The surface that this 77-residue minibinder covers on its target, a RES domain protein from Sphingobacteriaceae, is built largely from loops and helices, with some contribution from strands. Leucine, proline and aromatic side chains offer nonpolar patches, while arginines, histidines and exposed backbone offer polar partners. All structures described here, like all gains and losses in binding, come from computation rather than measurement.

Target sequence: MLLFRLTRKKYADDLSGTGARLNGGRWNNVGTSMVYLTSSKSLAVLEVLVHLSFDLMPEDFYMATYDVPMEETLEIEAHKLPSGWKEIPHQNCTRSIGDRFIKDAEFFLCKVPSIIINDEFNYLLNPAHPSMGKVKLVNLESFVFDARLKG

Starting binder sequence: MSEEKKERVEELLEEFAEQNPDNAAEVKRRYLESDGSAEAFAKAAHDFFKEVIDELPIPGVAENNNYYYMEFMEILR

Each mutant is made from, and compared with, the parent sequence, meaning the best design up to that point.

E55D, in binder helix 3, leaves predicted binding about the same. Glu55 only grazes target Tyr11, whereas the shorter aspartate forms a salt bridge with target Lys10 and bonds to Tyr11 through its backbone. These polar contacts may do little more than replace interactions with water, and the change is not kept.

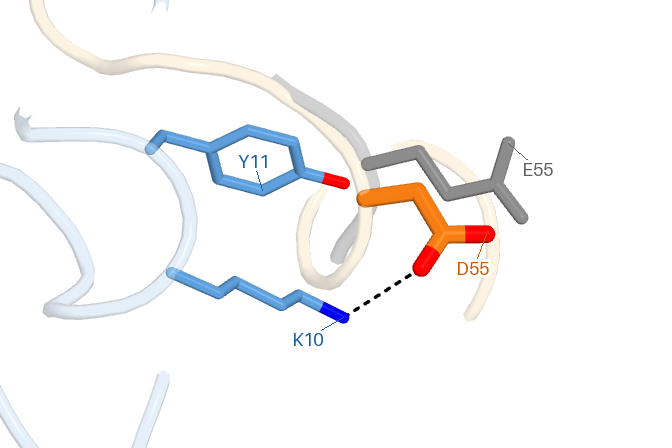
E55D beside target Lys10 and Tyr11, with the old side chain gray, the new one orange and target residues blue. Each close-up shows one of several predicted models, with close polar atoms joined by dashes; only those that persist from model to model count as bonds in the text.

I58D, in the loop between binder helices 3 and 4, brings a predicted gain. Ile58 scarcely reaches target Leu6, but Asp58 lies against target Arg5 and Tyr36 and hydrogen-bonds to the Tyr36 backbone. A small acceptor plausibly suits these strand residues better than an underused hydrophobic group. Elsewhere, binder Gln19 picks up contacts with target Pro89 and Arg95. This mutant becomes the parent sequence.

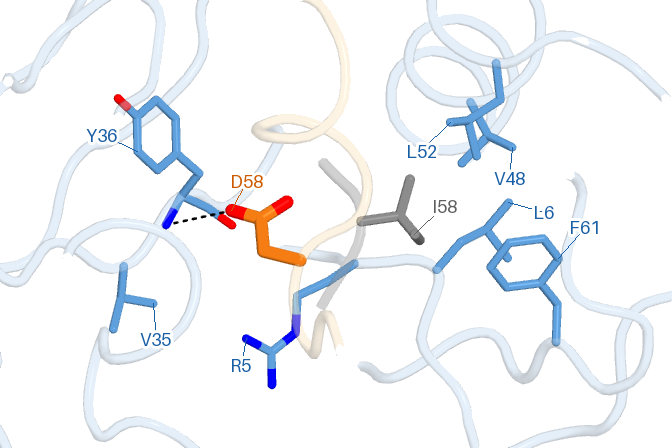
I58D among target residues including Arg5, Leu6 and Tyr36.

Combining P57V, D58T and N66V produces a large predicted loss. In the binder loop, Val57 preserves most of the proline's contacts, but Thr58 gives up the bond to target Tyr36. In helix 4, Val66 still rests on target His51 and Leu52 but cannot make the asparagine's hydrogen bonds to His51 and Ser53. Losing polar anchors at both sites may be responsible, although no change is isolated.

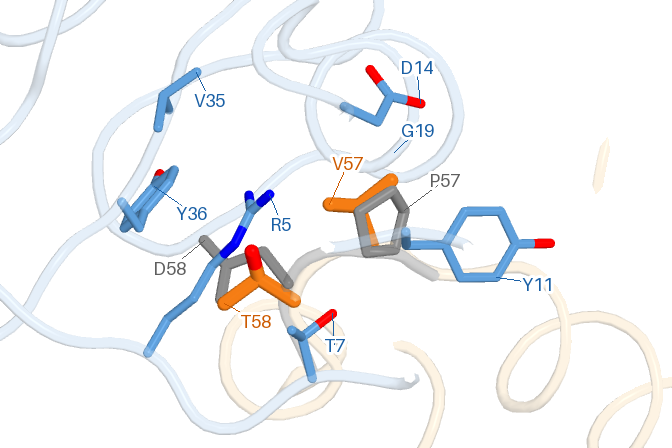
P57V and D58T near target Arg5, Tyr11, Asp14 and Tyr36.

The mutant carrying Q19Y, P57L and Y68Q also shows a large predicted loss. Leu57 leaves the proline's place on target Tyr11 and Asp14 for target Leu6, Thr7, Pro58 and Phe61, suggesting a shifted pose. In binder helix 1, Tyr19 trades target Pro89 and Arg95 for Asn23 and His90, while Gln68 in helix 4 loses the tyrosine's contact with target Pro89. The rearrangement cannot be assigned to any one change.

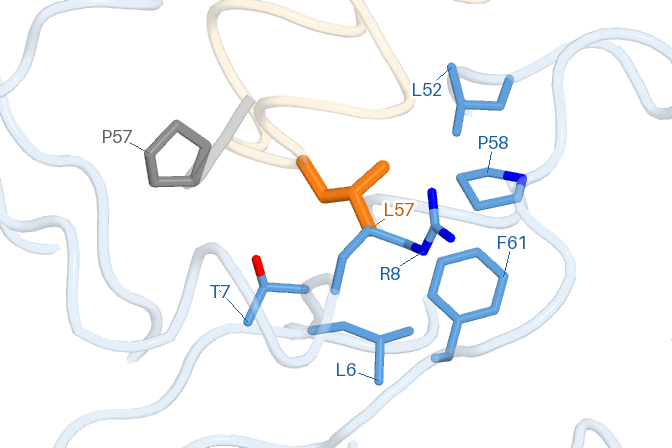
P57L, with the old binder laid onto the new pose, near target Leu6, Thr7, Pro58 and Phe61.

P57D alone is neutral for predicted binding. Aspartate retains the backbone bond to target Thr7 and the packing against Tyr11, and adds hydrogen bonds to the target backbone at Thr18 and Gly19. Repulsion from nearby target Asp14 may offset these additions. Proline thus appears replaceable, though it stays in the parent sequence.

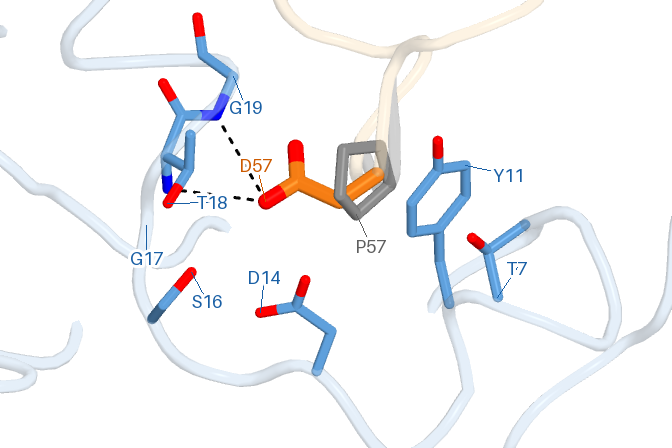
P57D with target Thr7, Tyr11, Asp14, Thr18 and Gly19.

Together, Q19W, E55M and P57Y give a predicted loss. Trp19 lies against target His90 and Arg95 without the glutamine's hydrogen bond, and Met55 loses the bond that Glu55 makes to target Tyr11 in this parent sequence. Tyr57 bonds to target Asp14 and spreads over Thr18 and Gly19, yet binder Asn20 and Pro59 lose contacts. The added bulk may disturb the fit elsewhere.

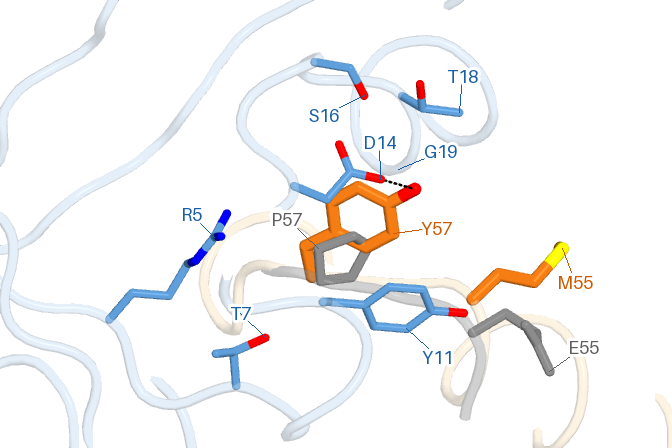
P57Y and E55M near target Tyr11, Asp14, Thr18 and Gly19.

With Q19F, predicted binding is essentially unchanged. The ring settles against target Gly24, His90 and Arg95, replacing the glutamine's contact with Pro89 and its hydrogen bond to Arg95. Binder Pro57 and Asp58 also shed contacts with the target strands, so the exchange may be roughly even. The parent sequence keeps glutamine.

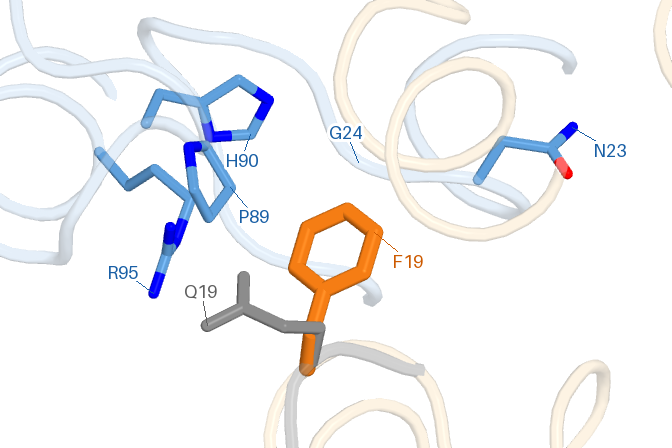
Q19F beside target Gly24, Pro89, His90 and Arg95.

D54Y, D58Y and Y67M jointly lead to a predicted loss. Tyr54, in binder helix 3, keeps its backbone bond to target Arg8 and adds contacts with target Met57 and Pro58, while binder Lys50 loses its bond to Met57. Tyr58 bonds to target Glu47 instead of the Tyr36 backbone, and Met67 in helix 4 covers target Ile88 and Pro89 as tyrosine does. The new rings may displace interactions more useful than those they create.

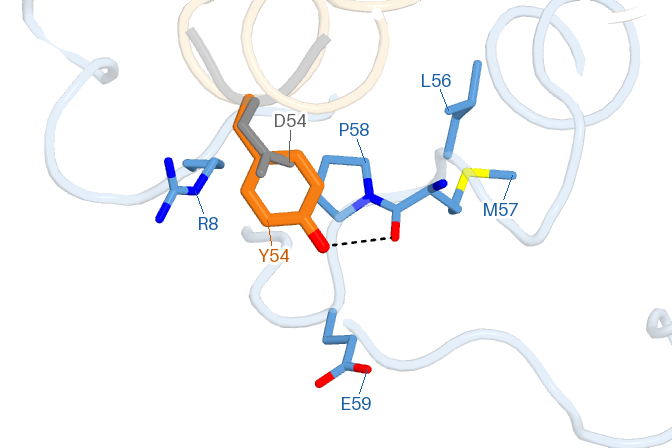
D54Y near target Arg8, Met57 and Pro58.

The helix 4 changes E63Q, N64L and N66V yield neither a predicted gain nor a loss. Gln63 replaces the salt bridge to target Arg26 with a hydrogen bond, Leu64 only brushes target Pro89 and His90, and Val66 retains just the contact with target Leu52. The contacts do not explain this tolerance, but it argues against blaming N66V alone for the earlier loss. None of these changes is retained.

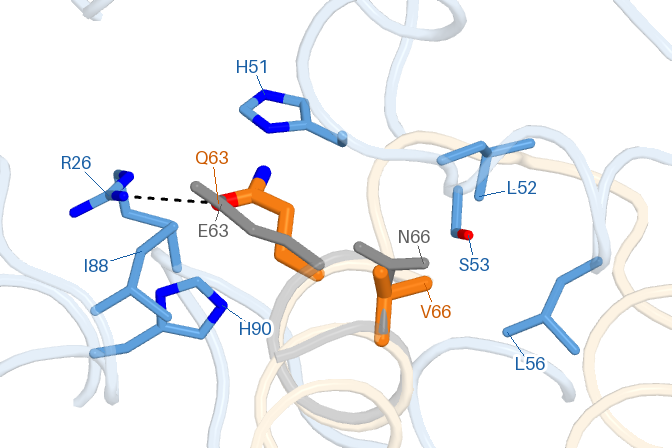
E63Q and N66V with target Arg26, His51, Leu52 and Ser53.

N65H, also in helix 4, makes no appreciable difference to predicted binding. Histidine rests against target Asn23 where asparagine hydrogen-bonds to it, and binder Pro57 and Asp58 lose contacts with the target strands. Either mode of contact at position 65 seems acceptable, and the parent sequence stands.

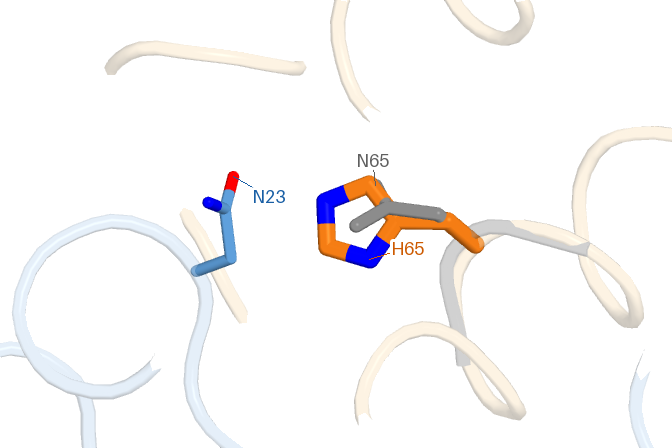
N65H beside target Asn23.

For D54V, N65S and N66L, the result is a large predicted loss. Val54 preserves the backbone bond to target Arg8 and reaches target Pro58, but Ser65 has no stable partner, and Leu66 touches target His51 without the asparagine's hydrogen bonds. In helix 3, binder His46 and Phe49 also release target Asp55 and Leu56. A wider loosening along this target loop could account for the loss.

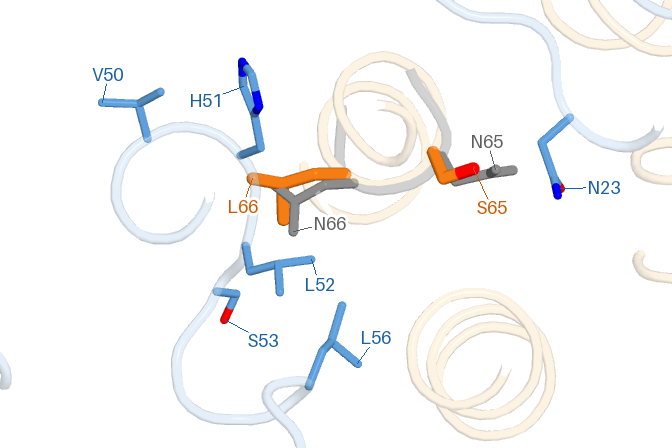
N66L and N65S near target Asn23, His51, Leu52 and Ser53.

G60E, near the start of helix 4, leaves predicted binding level with the parent sequence and is set aside. Glycine hardly meets target His51, whereas glutamate extends to target Tyr36 and Glu47. There appears to be room for a side chain, but bringing like charges together may cancel the value of filling it.

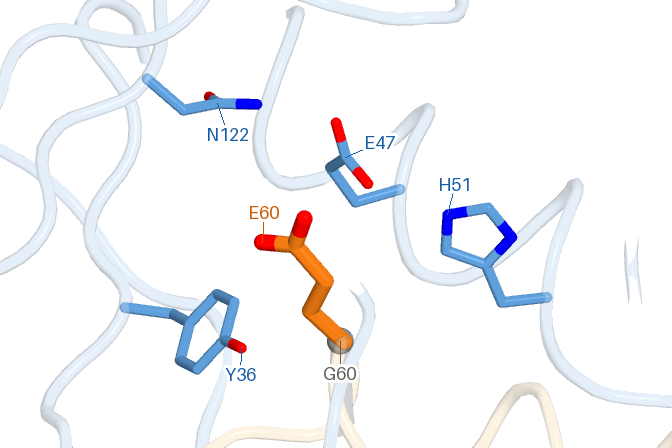
G60E with target Tyr36, Glu47 and His51.

Combining Q19F, V52I and N65H produces a predicted gain. Phe19 again covers target Gly24, His90 and Arg95, and His65 rests on target Asn23, which Ile52 in helix 3 only grazes, as valine does. Binder Asn20 and Asn64 add hydrogen bonds to target Asn23 and His90 respectively, and binder Pro59 reaches target Pro58, although Asp58 loses its packing on the strands. Since Q19F and N65H are each neutral alone, the gain could reflect V52I or cooperation among the changes; the contacts do not settle which. All three enter the parent sequence.

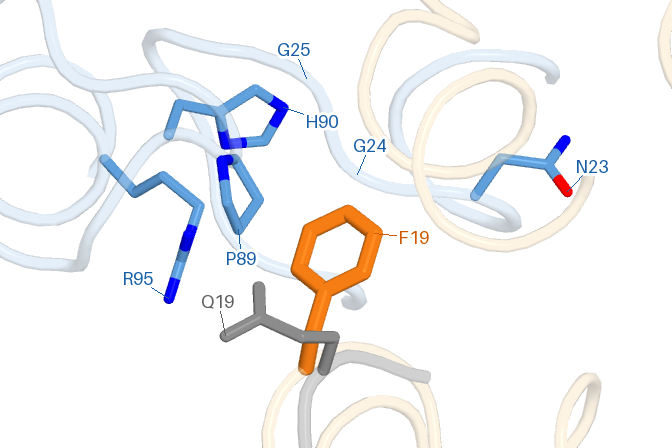
Q19F among target Asn23, Gly24, His90 and Arg95.

M70F, in helix 4, has no clear effect on predicted binding. Phenylalanine makes fuller contact with target Ser53 than methionine does, but binder Tyr68 leaves target Pro89. A small polar residue probably offers the ring little surface to bury, and methionine stays.

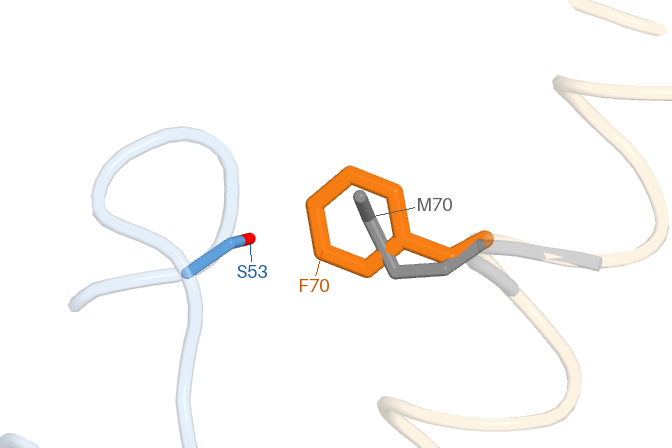
M70F beside target Ser53.

P59D, at the start of helix 4, causes a large predicted loss. Proline nestles against target Leu52, Pro58 and Phe61, whereas aspartate contacts only target Val48. The likely cost is both the lost hydrophobic packing and the placement of a charge in nonpolar surroundings, perhaps along with the loss of proline's rigidity. Hydrogen bonds gained by binder Lys50 and Pro57 do not compensate.

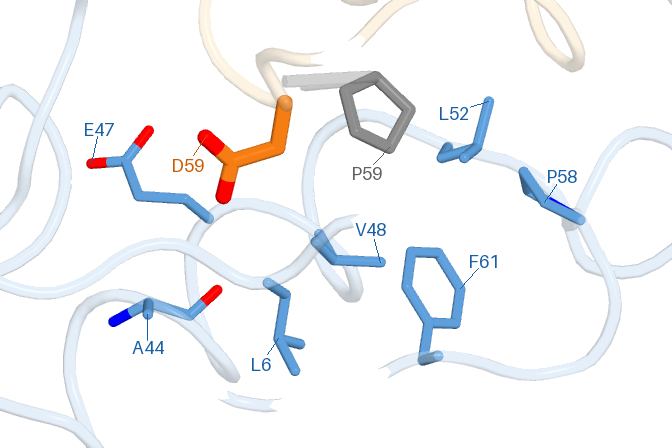
P59D among target Val48, Leu52, Pro58 and Phe61.

F19H, N64L and M70R together result in a predicted loss. His19 hydrogen-bonds to target Arg95 but lacks the phenylalanine's packing. Leu64 stays against target Pro89 and His90 without the asparagine's hydrogen bonds, and Arg70, like methionine, scarcely meets target Ser53. A poorer fit around His90 is a plausible cause, though N64L also occurs in a neutral mutant and no change is isolated here.

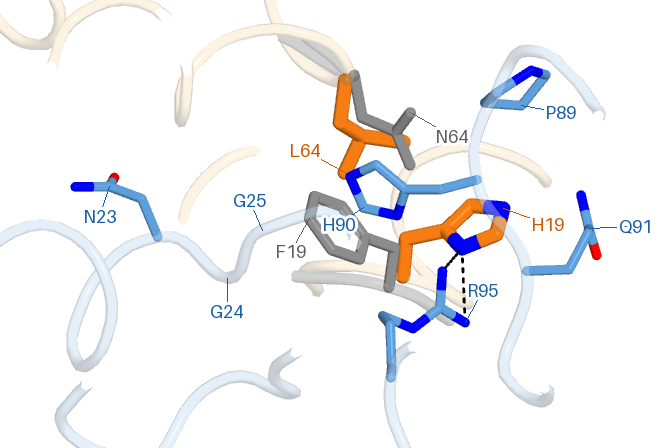
F19H and N64L near target Gly24, Pro89, His90 and Arg95.

The best design overall carries Q19F, V52I, I58D and N65H. It shows a large predicted gain over the starting binder, and its interface is modelled with confidence.

Final binder sequence: MSEEKKERVEELLEEFAEFNPDNAAEVKRRYLESDGSAEAFAKAAHDFFKEIIDELPDPGVAENHNYYYMEFMEILR

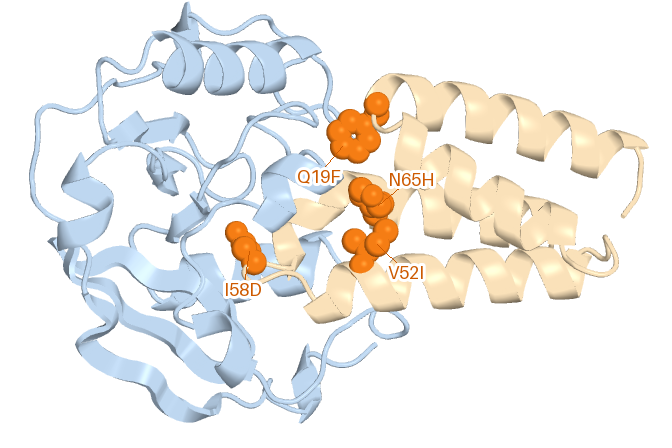
The whole final complex, with the target pale blue, the binder pale orange and the side chains that differ from the start as orange spheres.

The predictions favor a binder that covers the target's nonpolar patches and surrounds them with hydrogen bonds. The clearest case is binder Pro59 against target Leu52, Pro58 and Phe61. Binder Phe49, Ile53 and Tyr69 extend this packing over target Leu56, although they are never varied. At binder position 58, aspartate is preferred to isoleucine, even though its strand contacts do not persist in the final model. Phenylalanine at 19, facing target His90 and Arg95, is favored in company with Ile52 and His65, but is neutral alone. Binder Glu63, Asn64 and Asn66 supply polar partners for target Arg26, His90 and Ser53 respectively, though one mutant replaces all three without predicted cost.

Above all, the predictions argue against a carboxylate at binder position 59. They also disfavor the combinations that put larger hydrophobic or aromatic side chains at 57 or 58, or that remove the hydrogen bonds of Asn66 together with those of position 58 or 65. Extra contacts from Asp55, Glu60 or Phe70 on the binder bring no predicted gain, so simply touching more of this target appears not to be enough.